Student: The surface at issue here is awkward: a helix that alternates arginines with greasy residues, beside a strand that offers a tyrosine and a threonine. A binder has to answer several positive charges and still cover the oily patches between them. The target is a transcriptional regulator from an unclassified Streptomyces, perhaps only one domain of it, and the binder is a 78-residue miniprotein.
Target sequence: MQRLLDAWSPRPGYIRDRHWNFTDINEAARIVFGYGDSDHNCMVSFFTNVRYRVLQRHWADTAPDVIAGFRADAARYPEDPGFDRIAEELAQSSPEFAGLWDRHDVAEHTSAVKAVYHPEAGTLVFDATLLPLPELPGHHLILHNPRPSTDTQERLEQLMGTHSLVVSHPG
Starting binder: SRLEEMREAFREPAASPDDEGMAAVLSEAFQGFPEEELLRLYRHARRGDPEAREVLEEKVARELGEDMVEILEEAVRR

Predicted structure:
Amino acid sequence: MQRLLDAWSPRPGYIRDRHWNFTDINEAARIVFGYGDSDHNCMVSFFTNVRYRVLQRHWADTAPDVIAGFRADAARYPEDPGFDRIAEELAQSSPEFAGLWDRHDVAEHTSAVKAVYHPEAGTLVFDATLLPLPELPGHHLILHNPRPSTDTQERLEQLMGTHSLVVSHPG
Amino acid sequence: SRLEEMREAFREPAASPDDEGMAAVLSEAFQGFPEEELLRLYRHARRGDPEAREVLEEKVARELGEDMVEILEEAVRR
């Protein structure tokens, strides 16, 4: 799976398990979204990675959708206590999460628009596609494509060109 | 209170802050955001990047209140 994510470069991509823990992240996602060694869970990082939260455009408008997506996944495994455990722990450290979590919204998403400001590249706008992995139940592959009507492709290529990349399977 | 102290620091630095001084004040408001990255964001706003300015204004409004956005705008224009 990591080789697939590395081949997606320079475009950001990652895989998360059923509880939204990151299992694989490509270098583009680390650079563009600012994920580091302390980022272990996609929902937790959305609320607690302060750099990501500041640089995610329209963060407050997006946060309800993130929670609704997590609830939709939790509803597929009603006897799995891991979802409630993560939500309860995050609610103790994030009042914004706690308030939104109490709304009990549920929404299934197969795509989303993600816009992030990068200090070196400016605003990067992606169409994100969420793909289930049949061989790993509950896992999703999250692939980000630069939105065509924006300068994102060019900005992303310039940003990634200033960082070392090793292409495993040259074409 | 700590919030009131930070609001006062915003008003006082407007006299003659350098970019590093403003990043330090903002770093207190945005705990957990690396100061070096915050300095970079602020410098982009100062050099006329409207997207950097909007990002800073949105966060200042949320953490310190909408009245503090005018003070930020004044500092950025200097």

Tutor: Keep one caution in mind throughout: the structures and the binding outcomes are both computed, and however reasonable they look, nobody has measured them. The starting binder has no reliably modelled position on the target, so its contacts can't be read at first. Each replacement is made on the current lead, which changes only when a variant is predicted to bind better.

Student: The first step is at a loop residue of the binder. Tell me whether the D49Y variant gains or loses affinity for the target.

Tutor: It is predicted to lose affinity, so the start remains the current lead. The replacement trades a small acid for a large aromatic ring. Neither version settles into a trustworthy pose, so the contacts don't explain the drop.

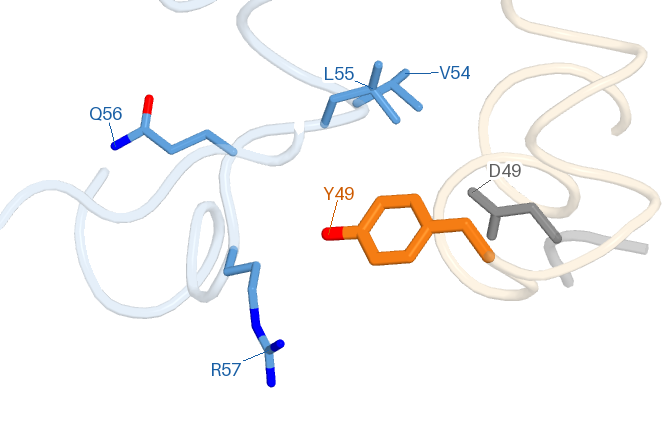
D49Y in close-up, with the old side chain gray, the new one orange and the target's V54, L55, Q56 and R57 blue. Each close-up shows one of several predicted models, with close polar atoms joined by dashes; the description keeps to bonds found in a majority of the models.

Student: Next is the binder's fourth helix. I wonder if you could help me understand the effect of E54W on how well the binder recognises the target.

Tutor: Predicted recognition suffers, and the start stays in place. Here a negative charge gives way to a bulky, mostly greasy ring system. With no dependable pose before or after, no particular contact can be blamed.

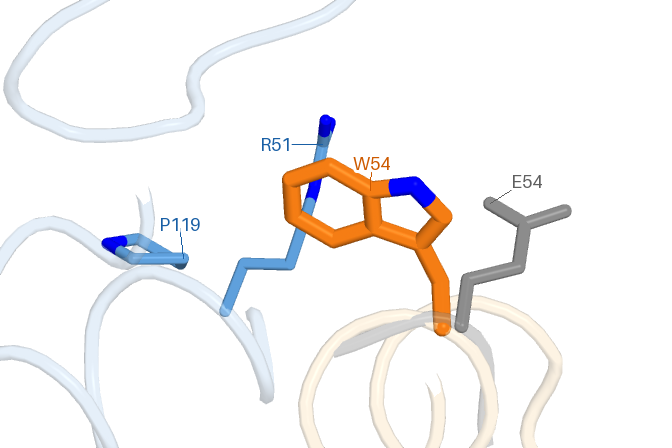
E54W in close-up, with the target's R51 and P119.

Student: Staying on that helix, how does E51M change affinity for the target?

Tutor: It probably lowers it, so the start is still the current lead. The replacement removes an acid and puts in a flexible, uncharged side chain. Once more neither model is placed reliably, and the cause stays open.

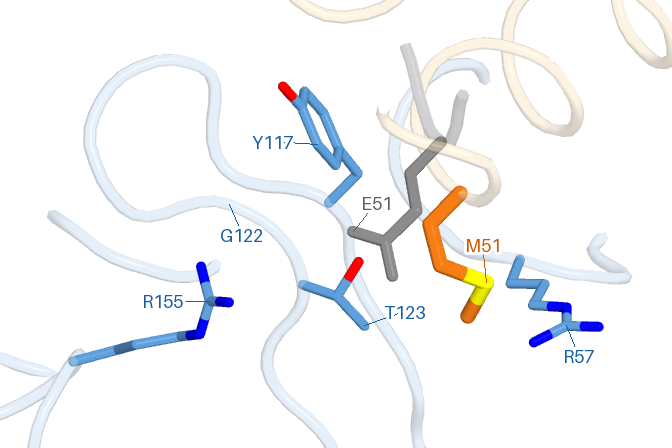
E51M in close-up, with the target's R57, Y117, G122, T123 and R155.

Student: Now the third helix. Could you please describe how the H44N variant fares against the target compared with the current lead?

Tutor: It fares far better in the predictions, and it becomes the current lead. H44 had no readable contacts, because the start had no reliable pose. With N44 the binder gains one, and the new side chain hydrogen-bonds to the target's Y117 and to the backbone of its P119. A plausible reading is that the compact, polar amide suits this polar spot better than the larger histidine ring.

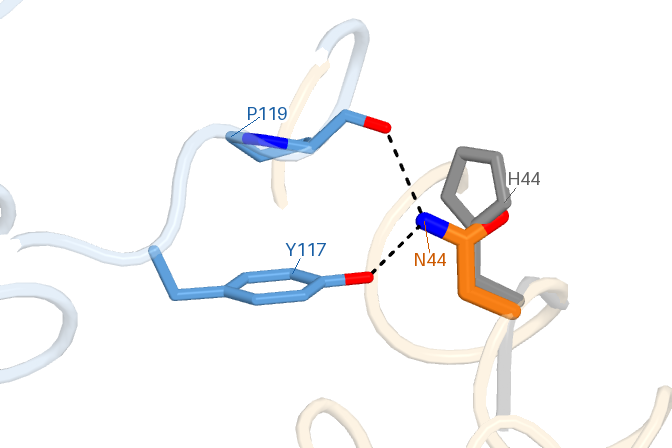
H44N in close-up, with the target's Y117 and P119.

Student: With N44 carried forward, the next step is in the fifth helix. Should I expect E70P to leave binding to the target intact, or change it?

Tutor: Leave it intact, according to the prediction; the N44 design remains the current lead. Neither E70 nor P70 keeps any lasting contact with the target. That distance probably explains the indifference, even though proline is often a poor guest in a helix.

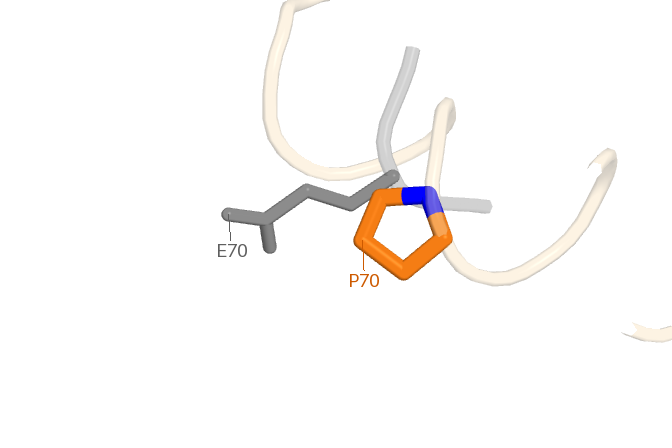
E70P in close-up, where no target residue is close enough to be drawn.

Student: Back to the third helix, then. Tell me whether the R40E variant gains or loses affinity for the target.

Tutor: It loses affinity, and by a large margin in the predictions, so R40 stays. In the current lead, R40 lies against the target's P119 and E120. With E40 the reliable pose disappears altogether. The likely trouble is charge: an arginine is welcome beside the target's acidic E120, whereas a glutamate there would set like against like.

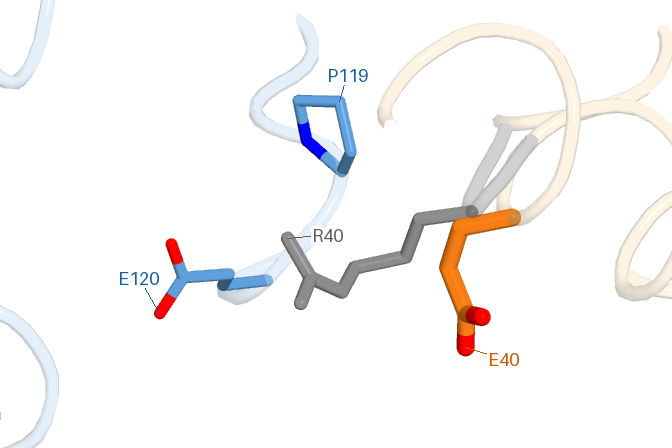
R40E in close-up, laid onto the earlier design's pose, with the target's P119 and E120.

Student: The fourth helix also carries a lysine. I wonder if you could help me understand the effect of K59L on how well the binder recognises the target.

Tutor: Predicted recognition improves, and L59 joins N44 in the current lead. K59 rests against the target's V54 but also puts its positive charge close to the target's R53. L59 keeps the valine contact without the charge. Relief from that repulsion is a reasonable inference, and it seems to outweigh a contact lost elsewhere, between the binder's P34 and the target's R51.

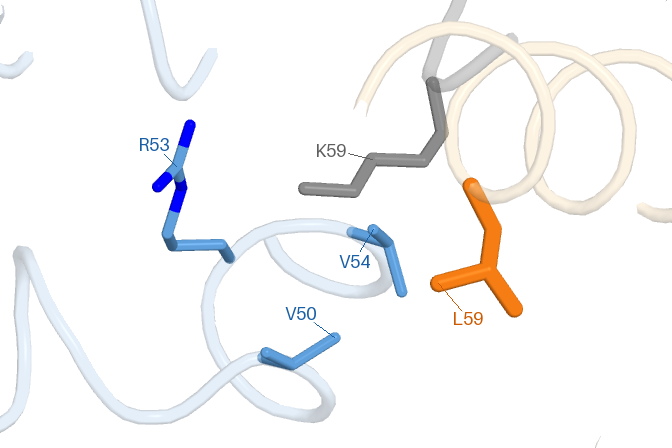
K59L in close-up, with the target's V50, R53 and V54.

Student: The same position changes again. How does L59N change affinity for the target?

Tutor: It probably raises it, so N59 replaces L59 in the current lead. L59 only touches the target's V54; N59 still touches it and also hydrogen-bonds to that residue's backbone. Around it, the binder's F30 now meets V54, Q31 meets R53, and E58 forms a salt bridge with R57, while the salt bridge from the binder's R62 to the target's E96 is lost. Across the three side chains tried here, the likely pattern is that losing the positive charge helps, and a polar group that can reach the backbone helps further.

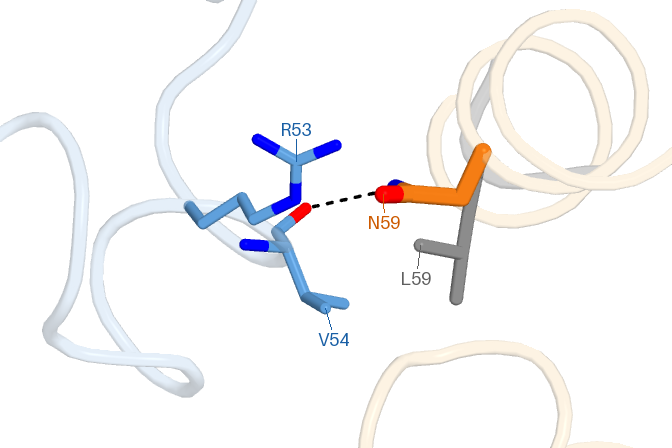
L59N in close-up, the old binder laid onto the new pose, with the target's R53 and V54.

Student: Q31 sits in the loop after the second helix. Could you please describe how the Q31G variant fares against the target compared with the current lead?

Tutor: It fares about equally in the predictions, so Q31 stays. Q31 lies against the target's R53, whereas G31 has no side chain to do so and only grazes V50. Meanwhile the binder's F33 picks up contact with V50, which may offset the loss.

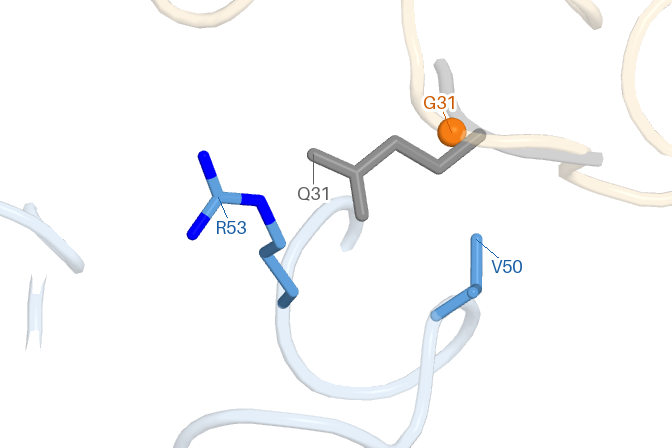
Q31G in close-up, with the target's V50 and R53.

Student: Position 51 returns, this time with a reliable pose to compare. Should I expect E51D to leave binding to the target intact, or change it?

Tutor: Leave it intact, as far as the models can tell; E51 is kept. E51 rests on the target's Y117 and T123. D51 still touches Y117, hydrogen-bonds to T123 and forms a salt bridge with R57. F33 also reaches V50, but Q31 lets go of R53. The new polar contacts look attractive, yet they bring no predicted gain, and the contacts alone don't say why.

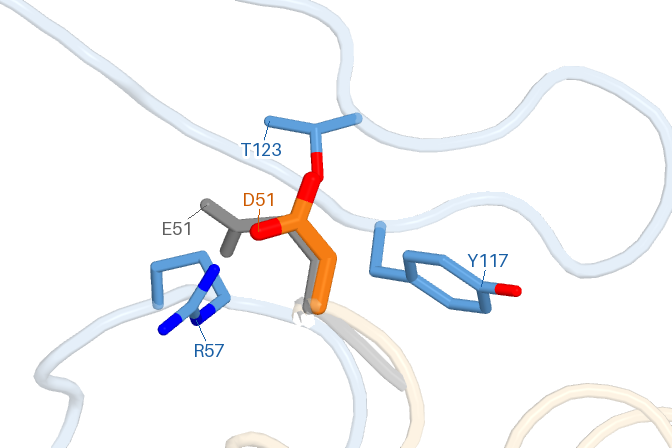
E51D in close-up, with the target's R57, Y117 and T123.

Student: What about the phenylalanine that ends the second helix? Tell me whether the F30G variant gains or loses affinity for the target.

Tutor: It is predicted to lose affinity, so F30 stays. F30 covers the target's V54; G30 has only a faint contact with V50. The neighbourhood shifts too: the binder's E63 now leans on R53 and V54, and E37 moves from R51 to P119, while Q31 loses R53 and E58 loses its salt bridge with R57. Losing a large greasy ring from a greasy patch is the likely root of it.

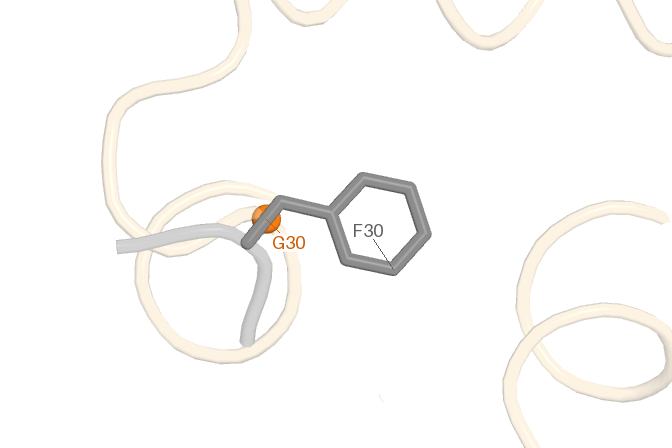
F30G in close-up, the old binder laid onto the new pose, where no target residue is close enough to be drawn.

Student: Position 54 also comes round again. I wonder if you could help me understand the effect of E54D on how well the binder recognises the target.

Tutor: Predicted recognition looks essentially the same, and E54 remains. E54 forms a salt bridge with the target's R57. D54, one carbon shorter, comes near R57 without making that bridge. Elsewhere, F33 touches V50 and E58 hydrogen-bonds to the backbone of the target's W59, so those gains may compensate.

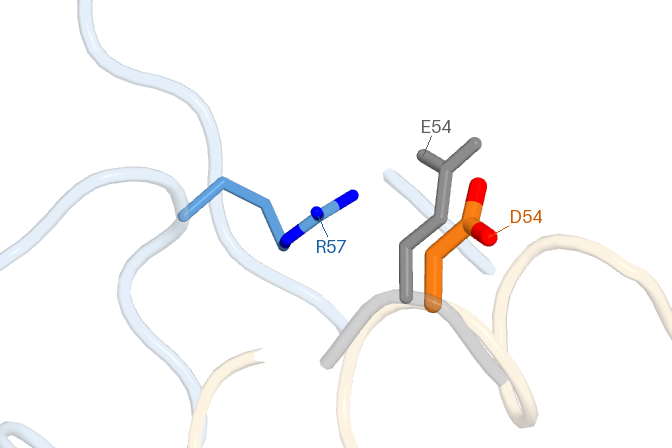
E54D in close-up, with the target's R57.

Student: E58 faces the same arginine. How does E58D change affinity for the target?

Tutor: It probably leaves it unchanged, so E58 is retained. E58 has a salt bridge with the target's R57 and hydrogen bonds to both the side chain and the backbone of H58. D58 keeps the salt bridge but drops both hydrogen bonds, and the binder's R62 no longer rests on R53. Keeping the negative charge opposite R57 may be what matters most.

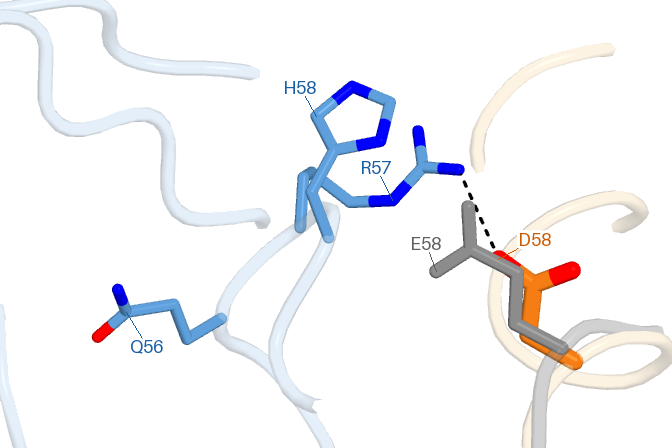
E58D in close-up, with the target's Q56, R57 and H58.

Student: Position 31 gets a greasy side chain in the next step. Could you please describe how the Q31L variant fares against the target compared with the current lead?

Tutor: It fares about equally by prediction, and Q31 stays. Both Q31 and L31 lie against the target's R53, and with L31 the binder's F33 also touches V50. Since glycine was tolerated here as well, this loop position seems undemanding.

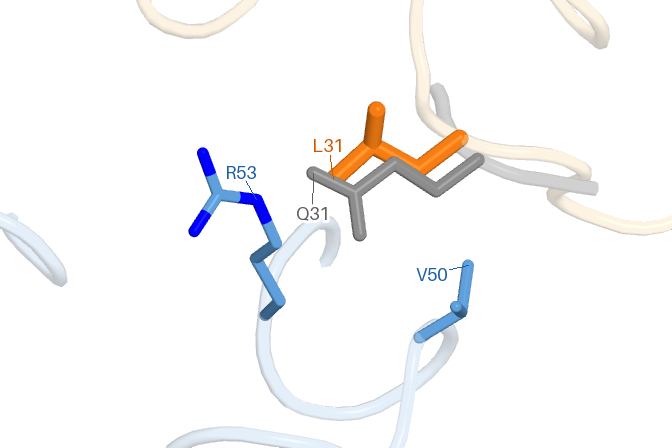
Q31L in close-up, with the target's V50 and R53.

Student: And if position 51 loses its charge but keeps its length? Should I expect E51Q to leave binding to the target intact, or change it?

Tutor: Leave it intact, the prediction says, so E51 holds its place. E51 and Q51 both rest on the target's Y117 and T123, and Q51 adds a hydrogen bond to the backbone of T123. That extra bond doesn't register as a gain. The negative charge itself is apparently not essential here.

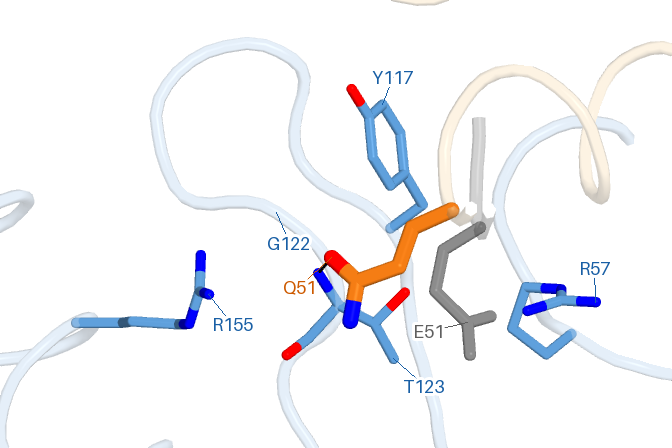
E51Q in close-up, with the target's R57, Y117, G122, T123 and R155.

Student: Now the charge at position 58 goes too. Tell me whether the E58L variant gains or loses affinity for the target.

Tutor: It loses affinity in the predictions, and E58 stays. The salt bridge with the target's R57 and both hydrogen bonds to H58 vanish, leaving L58 with a slight contact to R57. The binder's R62 also comes away from W59. Set beside D58, which kept the salt bridge and held level, this suggests that an acid is what R57 needs.

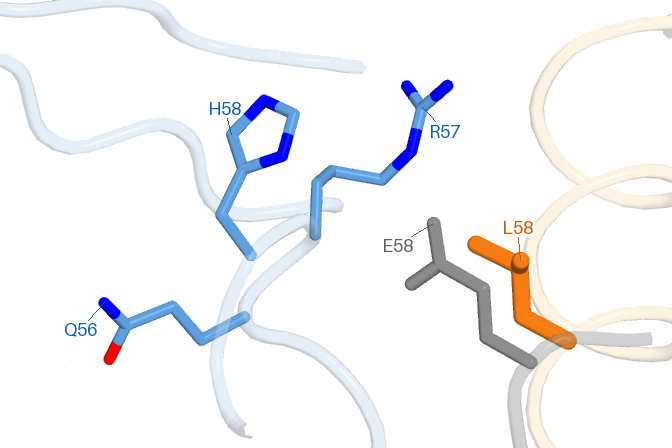
E58L in close-up, with the target's Q56, R57 and H58.

Student: Then there is the loop glycine beside Q31. I wonder if you could help me understand the effect of G32S on how well the binder recognises the target.

Tutor: Predicted recognition looks essentially the same, so G32 stays. Both G32 and S32 only skim the target's V50. F33 gains contact with V50, but that brings no visible benefit. A small side chain at the edge of the contact area probably has little to change.

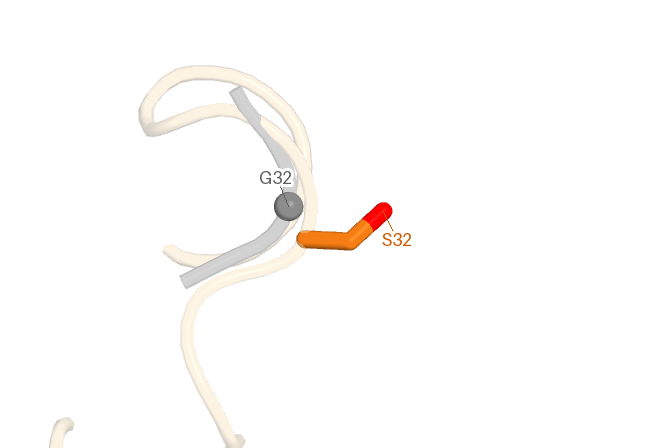
G32S in close-up, where no target residue is close enough to be drawn.

Student: So which design is the overall best?

Tutor: The one carrying H44N and K59N, the latter reached by way of leucine. It is predicted to bind far better than the start, with a confidently modelled interface.
Final binder: SRLEEMREAFREPAASPDDEGMAAVLSEAFQGFPEEELLRLYRNARRGDPEAREVLEENVARELGEDMVEILEEAVRR

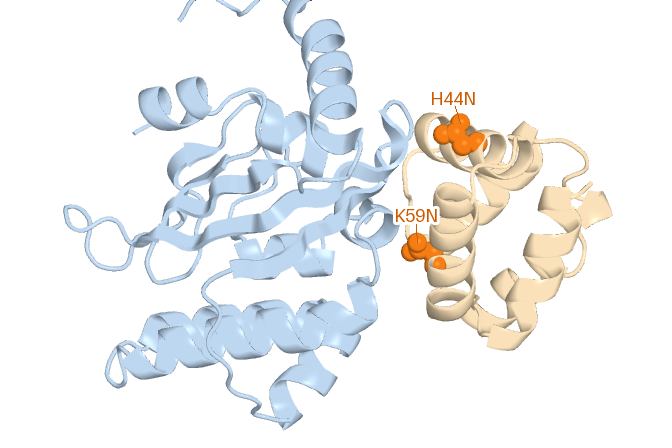
The whole final complex, with the target pale blue, the binder pale orange and the side chains that differ from the start as orange spheres.

Student: What does this target want from a binder, then?

Tutor: The predictions favor acids facing the arginines. In the final model the binder's E37 pairs with the target's R51, E63 with R53, and both E54 and E58 with R57. Of these, only 54 and 58 were tested: aspartate serves at either, while leucine at 58 costs affinity. Tryptophan at 54 also did worse, though on a start without a reliable pose.

Between the charges, the greasy patch wants bulk. F30 covers V54, and glycine there is predicted to be worse; F33 reaches R51, V54 and L55, but was never varied. Position 59 favors a neutral side chain, best of all asparagine, which bonds to the backbone of V54; a lysine there crowds R53.

On the strand side, N44 is the standout, bonding to Y117 and P119. Position 51 accepts glutamate, aspartate or glutamine against Y117 and T123; methionine looked worse, again without a reliable pose. D49 bonds to Y117 in the final model, which fits poorly with replacing it by tyrosine, though that step can't prove the point.

Avoid an acid at position 40, near the target's E120. Positions 31, 32 and 70 tolerated everything tried, so they offer freedom rather than leverage. And don't simply count contacts: several replacements gained some without any predicted improvement.